# A Nanobody on a Lysine-Flanked Phenylalanine

A phenylalanine with a lysine on either side marks this site: a greasy ring on an otherwise charged, polar stretch of helix. The target is a beta-lactamase hydrolase-like protein phosphatase-like domain-containing protein from Betaproteobacteria, and the binder is a nanobody.

Target sequence: MQITKINDLYSATGQINVDDLDQISENGFKTIICFRPQDEDKENQPKHDILKKEAKKRGLSFVSLPVIPGQVTDDNINQFSKEFSKNEQPILGYCRSGGRAKSIYQAYEQHQKN

Starting nanobody: QVQLVESGGGLVQAGGSLRLSCAASGIISSILAMAWYRQDPGKQRALVARILRDGETFYDDSVKGRFTISRDNAKNTVHLQMNSLKPEDTAVYYCNALVLRPPKVYWGQGTQVTVSS

A model of the two together, with the target as the first chain:
Amino acid sequence: MQITKINDLYSATGQINVDDLDQISENGFKTIICFRPQDEDKENQPKHDILKKEAKKRGLSFVSLPVIPGQVTDDNINQFSKEFSKNEQPILGYCRSGGRAKSIYQAYEQHQKN
Amino acid sequence: QVQLVESGGGLVQAGGSLRLSCAASGIISSILAMAWYRQDPGKQRALVARILRDGETFYDDSVKGRFTISRDNAKNTVHLQMNSLKPEDTAVYYCNALVLRPPKVYWGQGTQVTVSS
């Protein structure tokens, strides 16, 4: 699992599995945000309800915020803004490769400057 | 930067009330949320209550109906009204602030709450 630290409050990574959750907790993350729609990869994508249940066992919050690959919408940014303020930091955002997780934070940060 | 100063802790009998205050100062314009946490000896800090910039509030289940988080009109001070206190509410209570610019969480020094049976 390769984690890209964006700042002290937010990091991005690719797809996670149940086996990663102990390391995520030990690294001090409090909240996981999943940007993948469920069944984006029907063969290899872990089920979100399983990840959520296993994350809760480790004291981690799990939030779904589906983002369609290649397009971060204004609705996505508004939803991210709410979840960022509502949930405990540091936050780990993930998608398939980490690209959406990086892009939505960059868009959110730019939107706040306006 | 942001400085947070808690006050209002102390010793109180079970069933009693306390009002905690957290005054924020410094560059406060980018505060996104403020919260109260508690810390028991040997444990990590745990969320008690949070208030967002828009006024929306969230509570741990153990304090719902007994504690109320609020912010004054100046939005520089948040309060935790603690009613119907129980001995298990005994802890150090910390205020924190989530700040966007720079992206950081600031903590107060903590205030002791002790509830005697």

Residues are numbered sequentially along each chain as shown.

## The site and the starting interface

The target's phenylalanine is F84, with K82 and K86 beside it on the same helix. Y108 and E109 lie on another helix, and loops carrying L9, Q89 and Q112 complete the site.

In the starting design, L32 (CDR1) and L98 (CDR3) packed on F84. CDR2 faced the lysines: D54 and E56 formed salt bridges with K82, while R50 and F58 packed on K86. Farther along CDR3, L100 met Y108 and Q112, and P103 sat against N7 and L9. From the framework, Y37 bonded to E88 and Q44 to K30.

All of this is computed, not measured: the structures are models, and each swap was judged by how favorably a structure predictor rated the interface with and without it.

## The Y108 helix and CDR3

Trial 1 combined L100→F and K104→R, both in CDR3. L100 packed on the target's Y108 and Q112; K104 only grazed L9. The pair was a better predicted binder, and it became the template. F100 kept both of the leucine's contacts and added E109, while R104 still only grazed L9. R101 lost its hydrogen bond to the backbone of Q112. The larger aromatic surface at 100 probably helped, though the two swaps were not separated.

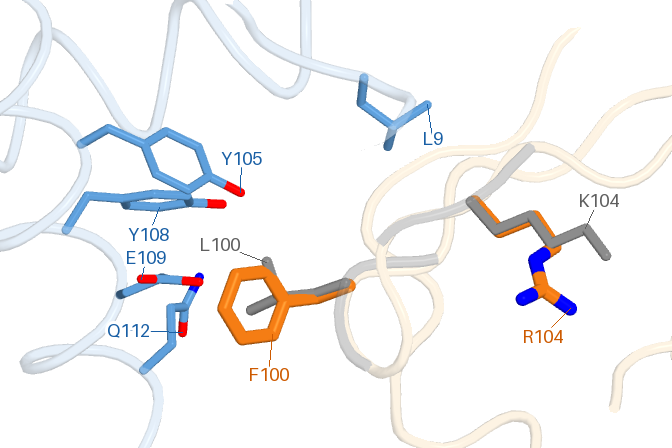
L100→F and K104→R near target residues L9, Y105, Y108, E109 and Q112; old side chains are gray, new ones orange and target residues blue. Only one of the repeated predictions is pictured each time, with dashes for its possible hydrogen bonds; the discussion ignores those that don't recur across predictions.

## CDR1, CDR2 and the reach of CDR3

Trial 2 paired A33→T in CDR1 with D54→E in CDR2. In the template, A33 lightly touched S85 and D54 lightly touched K82. Predicted affinity fell sharply, so the template stayed. The model no longer placed the binder with confidence, leaving no reliable new contacts to read. E54 keeps the negative charge, so charge alone cannot explain the loss.

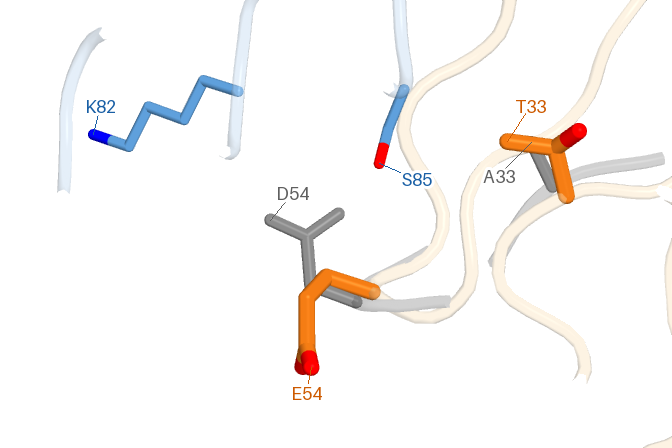
A33→T and D54→E near target residues K82 and S85.

Trial 3 joined S29→D in CDR1 to F100→R in CDR3. S29 had no steady contact, whereas F100 packed on Y108, E109 and Q112. The combination was predicted to be strongly deleterious and was dropped. The binder settled in a different pose, where R100 merely brushed L9 and D29 still touched nothing steadily. Losing the aromatic ring at 100 may have contributed.

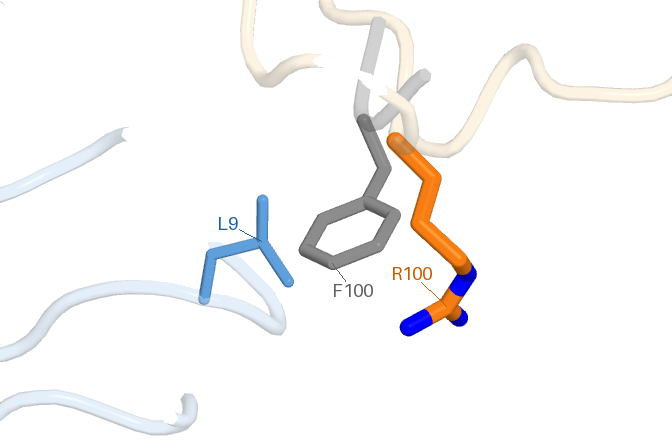
F100→R near target residue L9, with the old binder laid onto the new pose.

Trial 4 brought together A33→S and F58→D. A33 lightly touched S85, and F58, in CDR2, packed on K86. Predicted binding was greatly reduced, and the template was kept. S33 gained a hydrogen bond to the backbone of S85, but D58 made no steady contact and Y37 lost its hydrogen bond to E88. The small acid probably could not replace the phenylalanine's broad surface against K86.

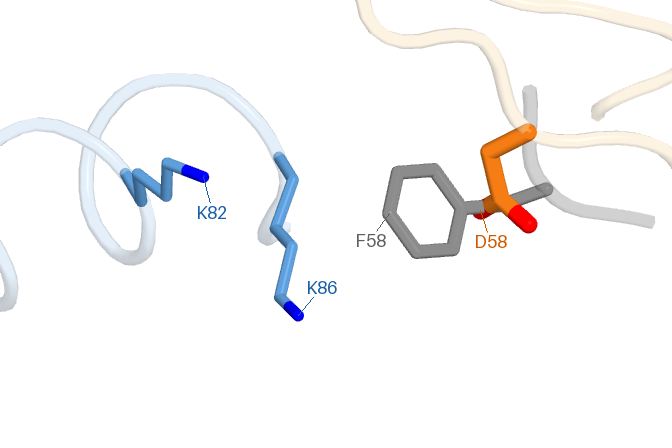
F58→D near target residues K82 and K86.

Trial 5 combined R50→S in CDR2 with P103→V in CDR3. R50 packed on K86 and hydrogen-bonded to its backbone; P103 packed on N7 and L9. This was a far poorer predicted binder, and the template carried on. No placement was reliable enough to show what S50 or V103 touched. Serine is much shorter than arginine, which may have cost the hold on K86, but the share owed to P103→V is unknown.

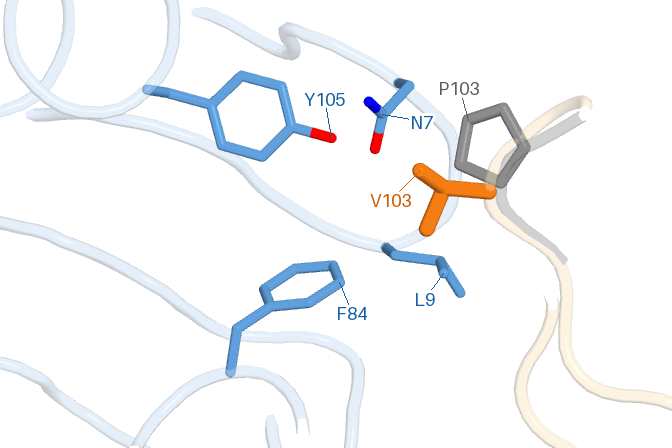
P103→V near target residues N7, L9, F84 and Y105, with the variant laid onto the earlier design's pose.

## F84 and the CDR3 wall

Trial 6 was a single swap, L32→Y in CDR1, at a leucine that packed on F84. It was predicted to be severely harmful, and the template did not change. The model lost its confident placement, so Y32's contacts cannot be trusted. Tyrosine is bulkier and more polar than leucine, and either difference might be poorly tolerated here.

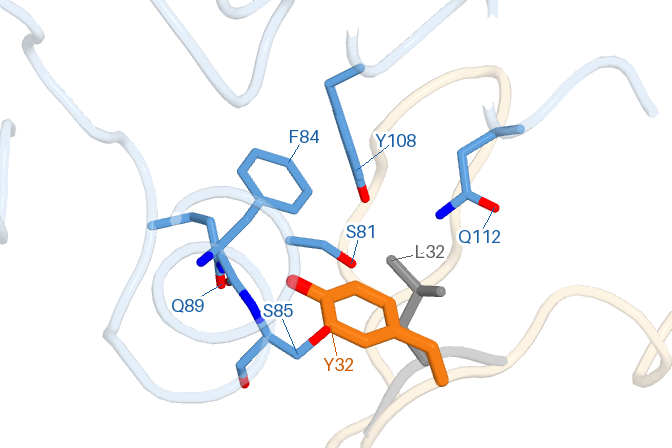
L32→Y near target residues S81, F84, S85, Q89, Y108 and Q112, with the variant laid onto the earlier design's pose.

Trial 7 paired D54→G with F100→L. D54 lightly touched K82, and F100 packed on Y108, E109 and Q112. Predicted affinity fell, though less drastically than in trial 6, and the template held. L100 kept Y108 and Q112 but not E109; G54 had no steady contact, and L52 no longer packed on K82. R101 regained its hydrogen bond to the backbone of Q112, which did not offset the rest. Less surface at 100 and a lost negative charge at 54 are both plausible causes.

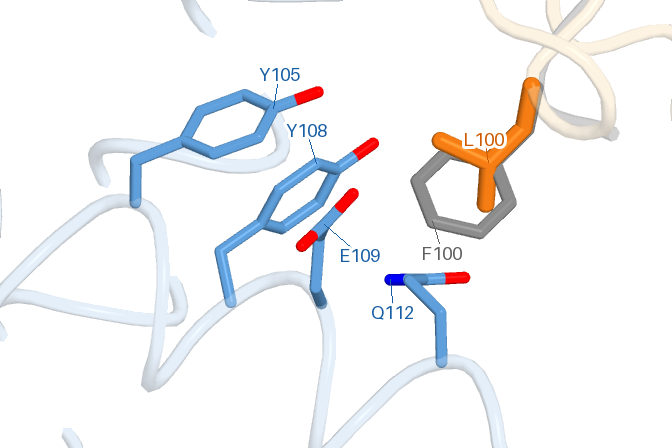
F100→L near target residues Y105, Y108, E109 and Q112.

Trial 8 set L98→P beside R104→K, both in CDR3. L98 packed on F84, S85 and Q89, while R104 grazed L9. Predicted binding was strongly reduced, and the template remained. P98 kept only Q89; K104 lightly touched D8 and L9, and L52 gained packing on K86. The lost hydrophobic contact with F84 is a likely contributor.

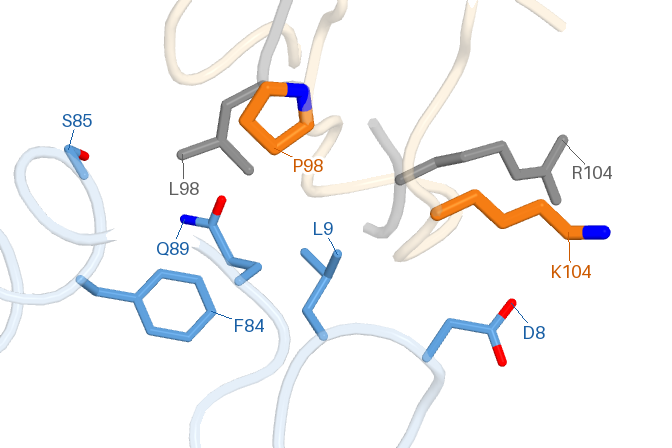
L98→P and R104→K near target residues D8, L9, F84, S85 and Q89.

Trial 9 was V105→Q alone, at a CDR3 residue lightly touching L9 and Q89. The swap was predicted to be beneficial, and it entered the template. Q105 touched the same two residues, just as lightly. Elsewhere L47 now packed on E88, L52 on K86 and L98 on L9, while L98 gave up F84. A polar side chain may simply suit the neighborhood of Q89 better than valine.

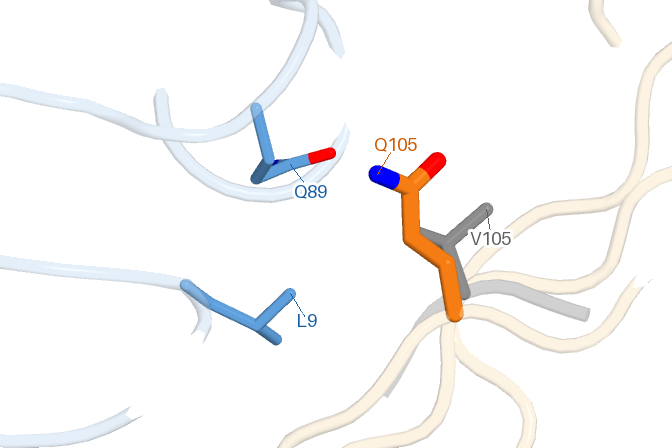
V105→Q near target residues L9 and Q89.

## The lysine edge

Trial 10 was D54→F alone, in CDR2, where the aspartate lightly touched K82. It was a poorer predicted binder, and the template was retained. F54 made no steady contact with the target. Replacing an acid near a lysine with an uncharged ring probably removed a favorable attraction.

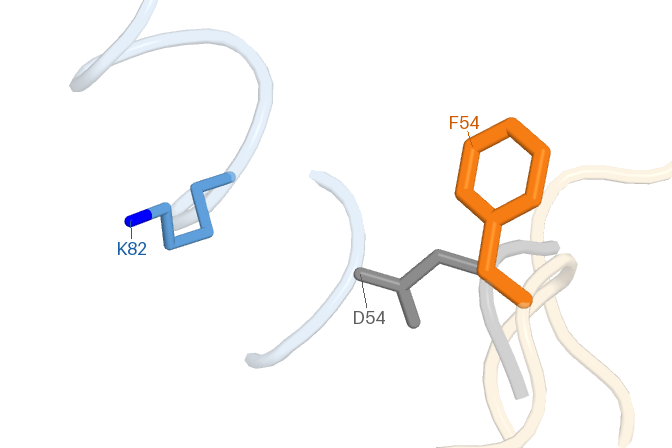
D54→F near target residue K82.

Trial 11 combined E56→G in CDR2 with R101→L in CDR3. In the template of that moment, E56 had no steady contact and R101 lightly touched Q112 and K113. Predicted affinity dropped steeply, and neither swap was kept. Without a confident placement, the contacts cannot explain why, or say which swap mattered more.

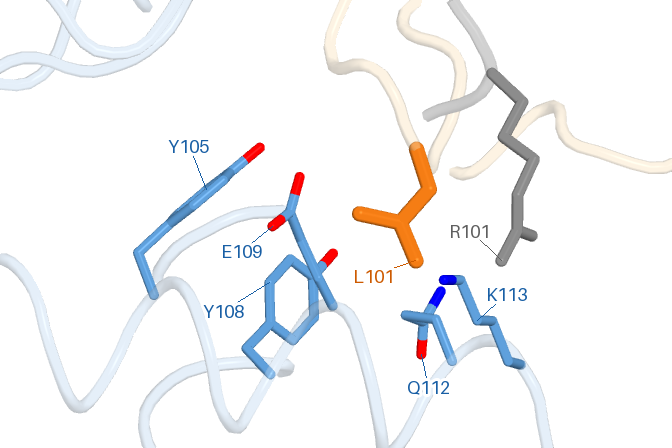
R101→L near target residues Y105, Y108, E109, Q112 and K113, with the variant laid onto the earlier design's pose.

Trial 12 joined R50→T to E56→Q, both in CDR2. R50 packed on K86, while E56 still lacked a steady contact. The pair was predicted to be highly deleterious and was set aside. Q56 gained a hydrogen bond to K82, but T50 only grazed S85 and K86. L98 returned to F84 and lost L9, Q105 bonded to Q89, and Y37 lost its hydrogen bond to E88. Threonine's shorter reach toward K86 may have outweighed the gains.

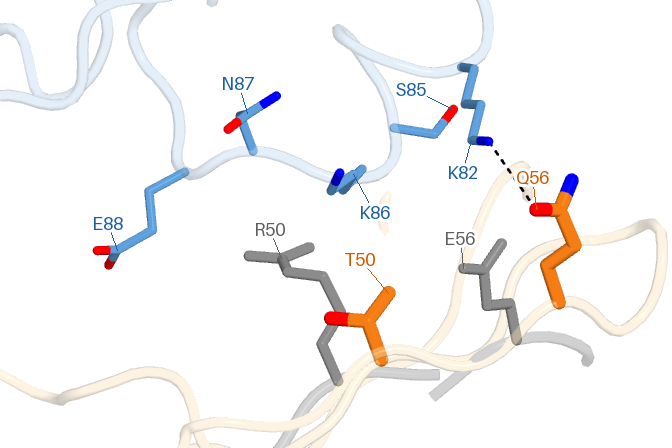
R50→T and E56→Q near target residues K82, S85, K86, N87 and E88.

## The outer parts of CDR3 and CDR1

Trial 13 paired F100→Y with R104→I. F100 packed on Y108, E109 and Q112; R104 grazed L9. Predicted binding was heavily reduced, and the template stood. Y100 kept only Q112, and I104 still grazed L9. The hydroxyl that tyrosine adds may fit poorly here, although R104→I could share the blame.

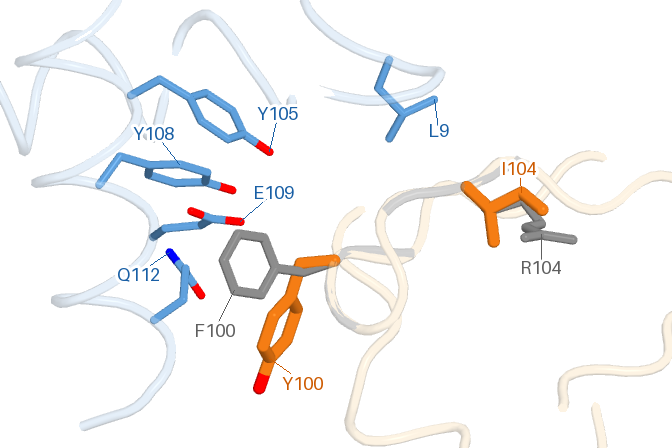
F100→Y and R104→I near target residues L9, Y105, Y108, E109 and Q112.

Trial 14 combined I28→T in CDR1 with V99→N in CDR3. I28 had no steady contact, and V99 only grazed L9. Together they were predicted to be helpful, and both joined the template. Their own contacts were unchanged, but Y37 now packed on E88, and R101 hydrogen-bonded to the backbones of E109 and Q112. The direct contacts do not explain the gain, nor can it be assigned to either swap.

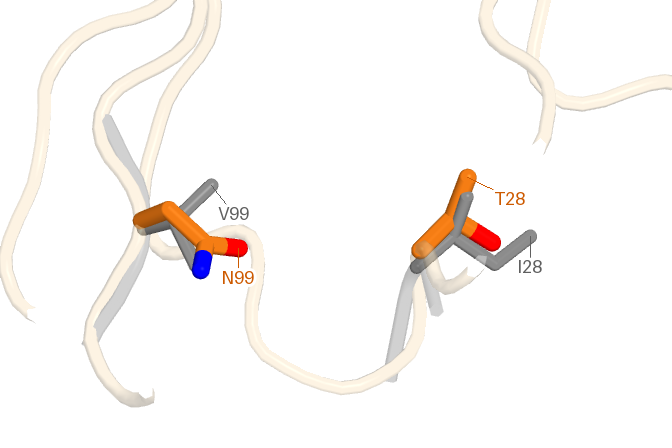
I28→T and V99→N, with no target residue close enough to be drawn.

Trial 15 brought together L32→H in CDR1 and R53→L in CDR2. L32 packed on F84, and R53 lightly touched Q112 and N114. The result was a much poorer predicted binder, so the template was unchanged. Confidence in the placement was lost again. Histidine is more polar than leucine, a likely drawback beside F84, but R53→L may also have hurt.

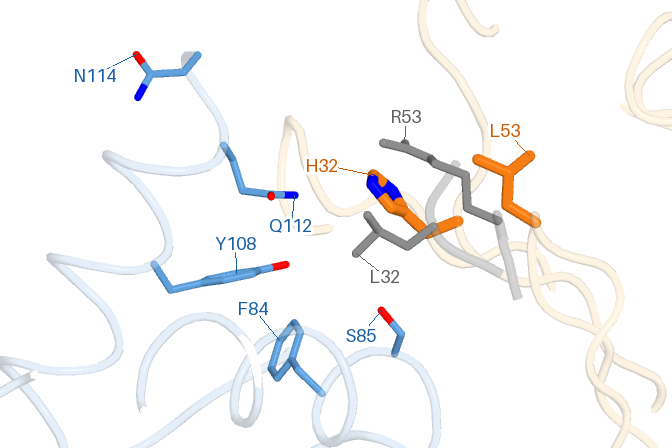
L32→H and R53→L near target residues F84, S85, Y108, Q112 and N114.

Trial 16 was S29→T alone, at a CDR1 serine that grazed N114. Predicted binding was essentially unchanged, and the template kept its serine. T29 made the same light contact; the two side chains are both small and carry a hydroxyl.

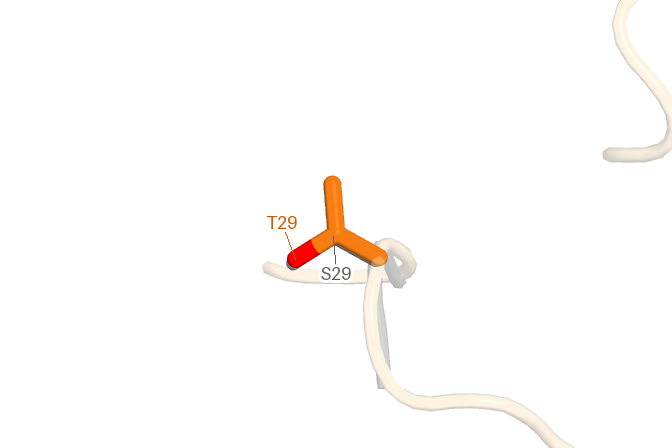
S29→T, with no target residue close enough to be drawn.

Trial 17 paired S30→G in CDR1 with F100→K in CDR3. S30 grazed N114, and F100 packed on Y108, E109 and Q112. Predicted affinity fell, and the template remained as it was. K100 kept only Q112, and G30 had no steady contact. R50 gained a hydrogen bond to the backbone of S85 and L98 returned to F84, but L98 lost L9 and S85, and R101 lost the backbone of E109. Lysine's charge might have suited E109, yet it apparently did not replace the ring's packing.

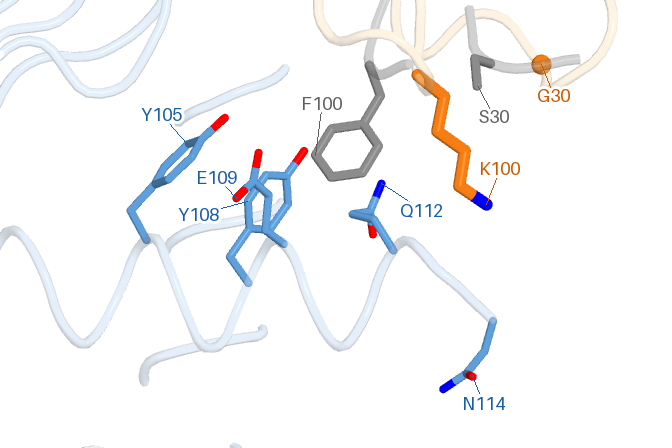
S30→G and F100→K near target residues Y105, Y108, E109, Q112 and N114.

The best design overall was therefore the template from trial 14, carrying I28→T, V99→N, L100→F, K104→R and V105→Q. It is a far better predicted binder than the starting design.

Best design: QVQLVESGGGLVQAGGSLRLSCAASGITSSILAMAWYRQDPGKQRALVARILRDGETFYDDSVKGRFTISRDNAKNTVHLQMNSLKPEDTAVYYCNALNFRPPRQYWGQGTQVTVSS

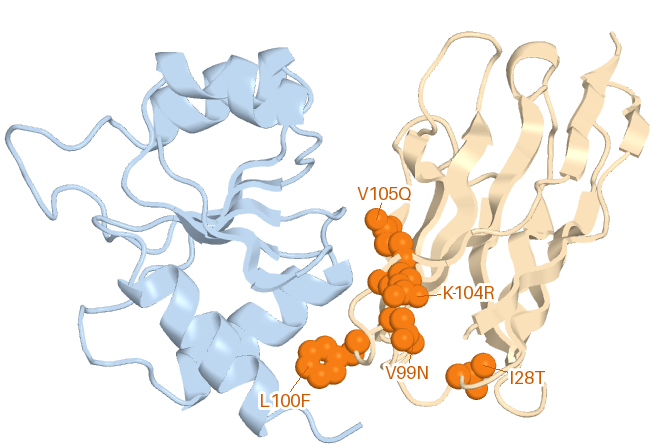
The whole final complex, with the target pale blue, the binder pale orange and the side chains that differ from the start shown as orange spheres.

## What this target wants from a binder

The predictions favor a compact hydrophobic residue facing F84. Leucine at 32 served best: tyrosine alone was strongly disfavored, and histidine failed alongside another swap. Leucine at 98 also looks worth keeping, though proline there was tried only with R104→K.

Beside Y108, E109 and Q112, phenylalanine at 100 is favored. Leucine, arginine, tyrosine and lysine all accompanied weaker predictions, but always with a second swap, so their individual costs remain uncertain.

Along the lysine edge, the predictions favor aspartate at 54; phenylalanine there was harmful by itself. Long R50 and broad F58 appear to suit K86, and E56 forms a salt bridge with K82 in the final model. Replacements at these three positions did badly, but only in pairs.

Glutamine at 105 is the clearest small improvement to copy, since it was tested alone. T28 and N99 are supported only as a pair, and position 29 tolerates serine or threonine. What to avoid, on these predictions, is trimming the side chains that cover F84 and K86, or giving up the aromatic ring near Y108 for a charge.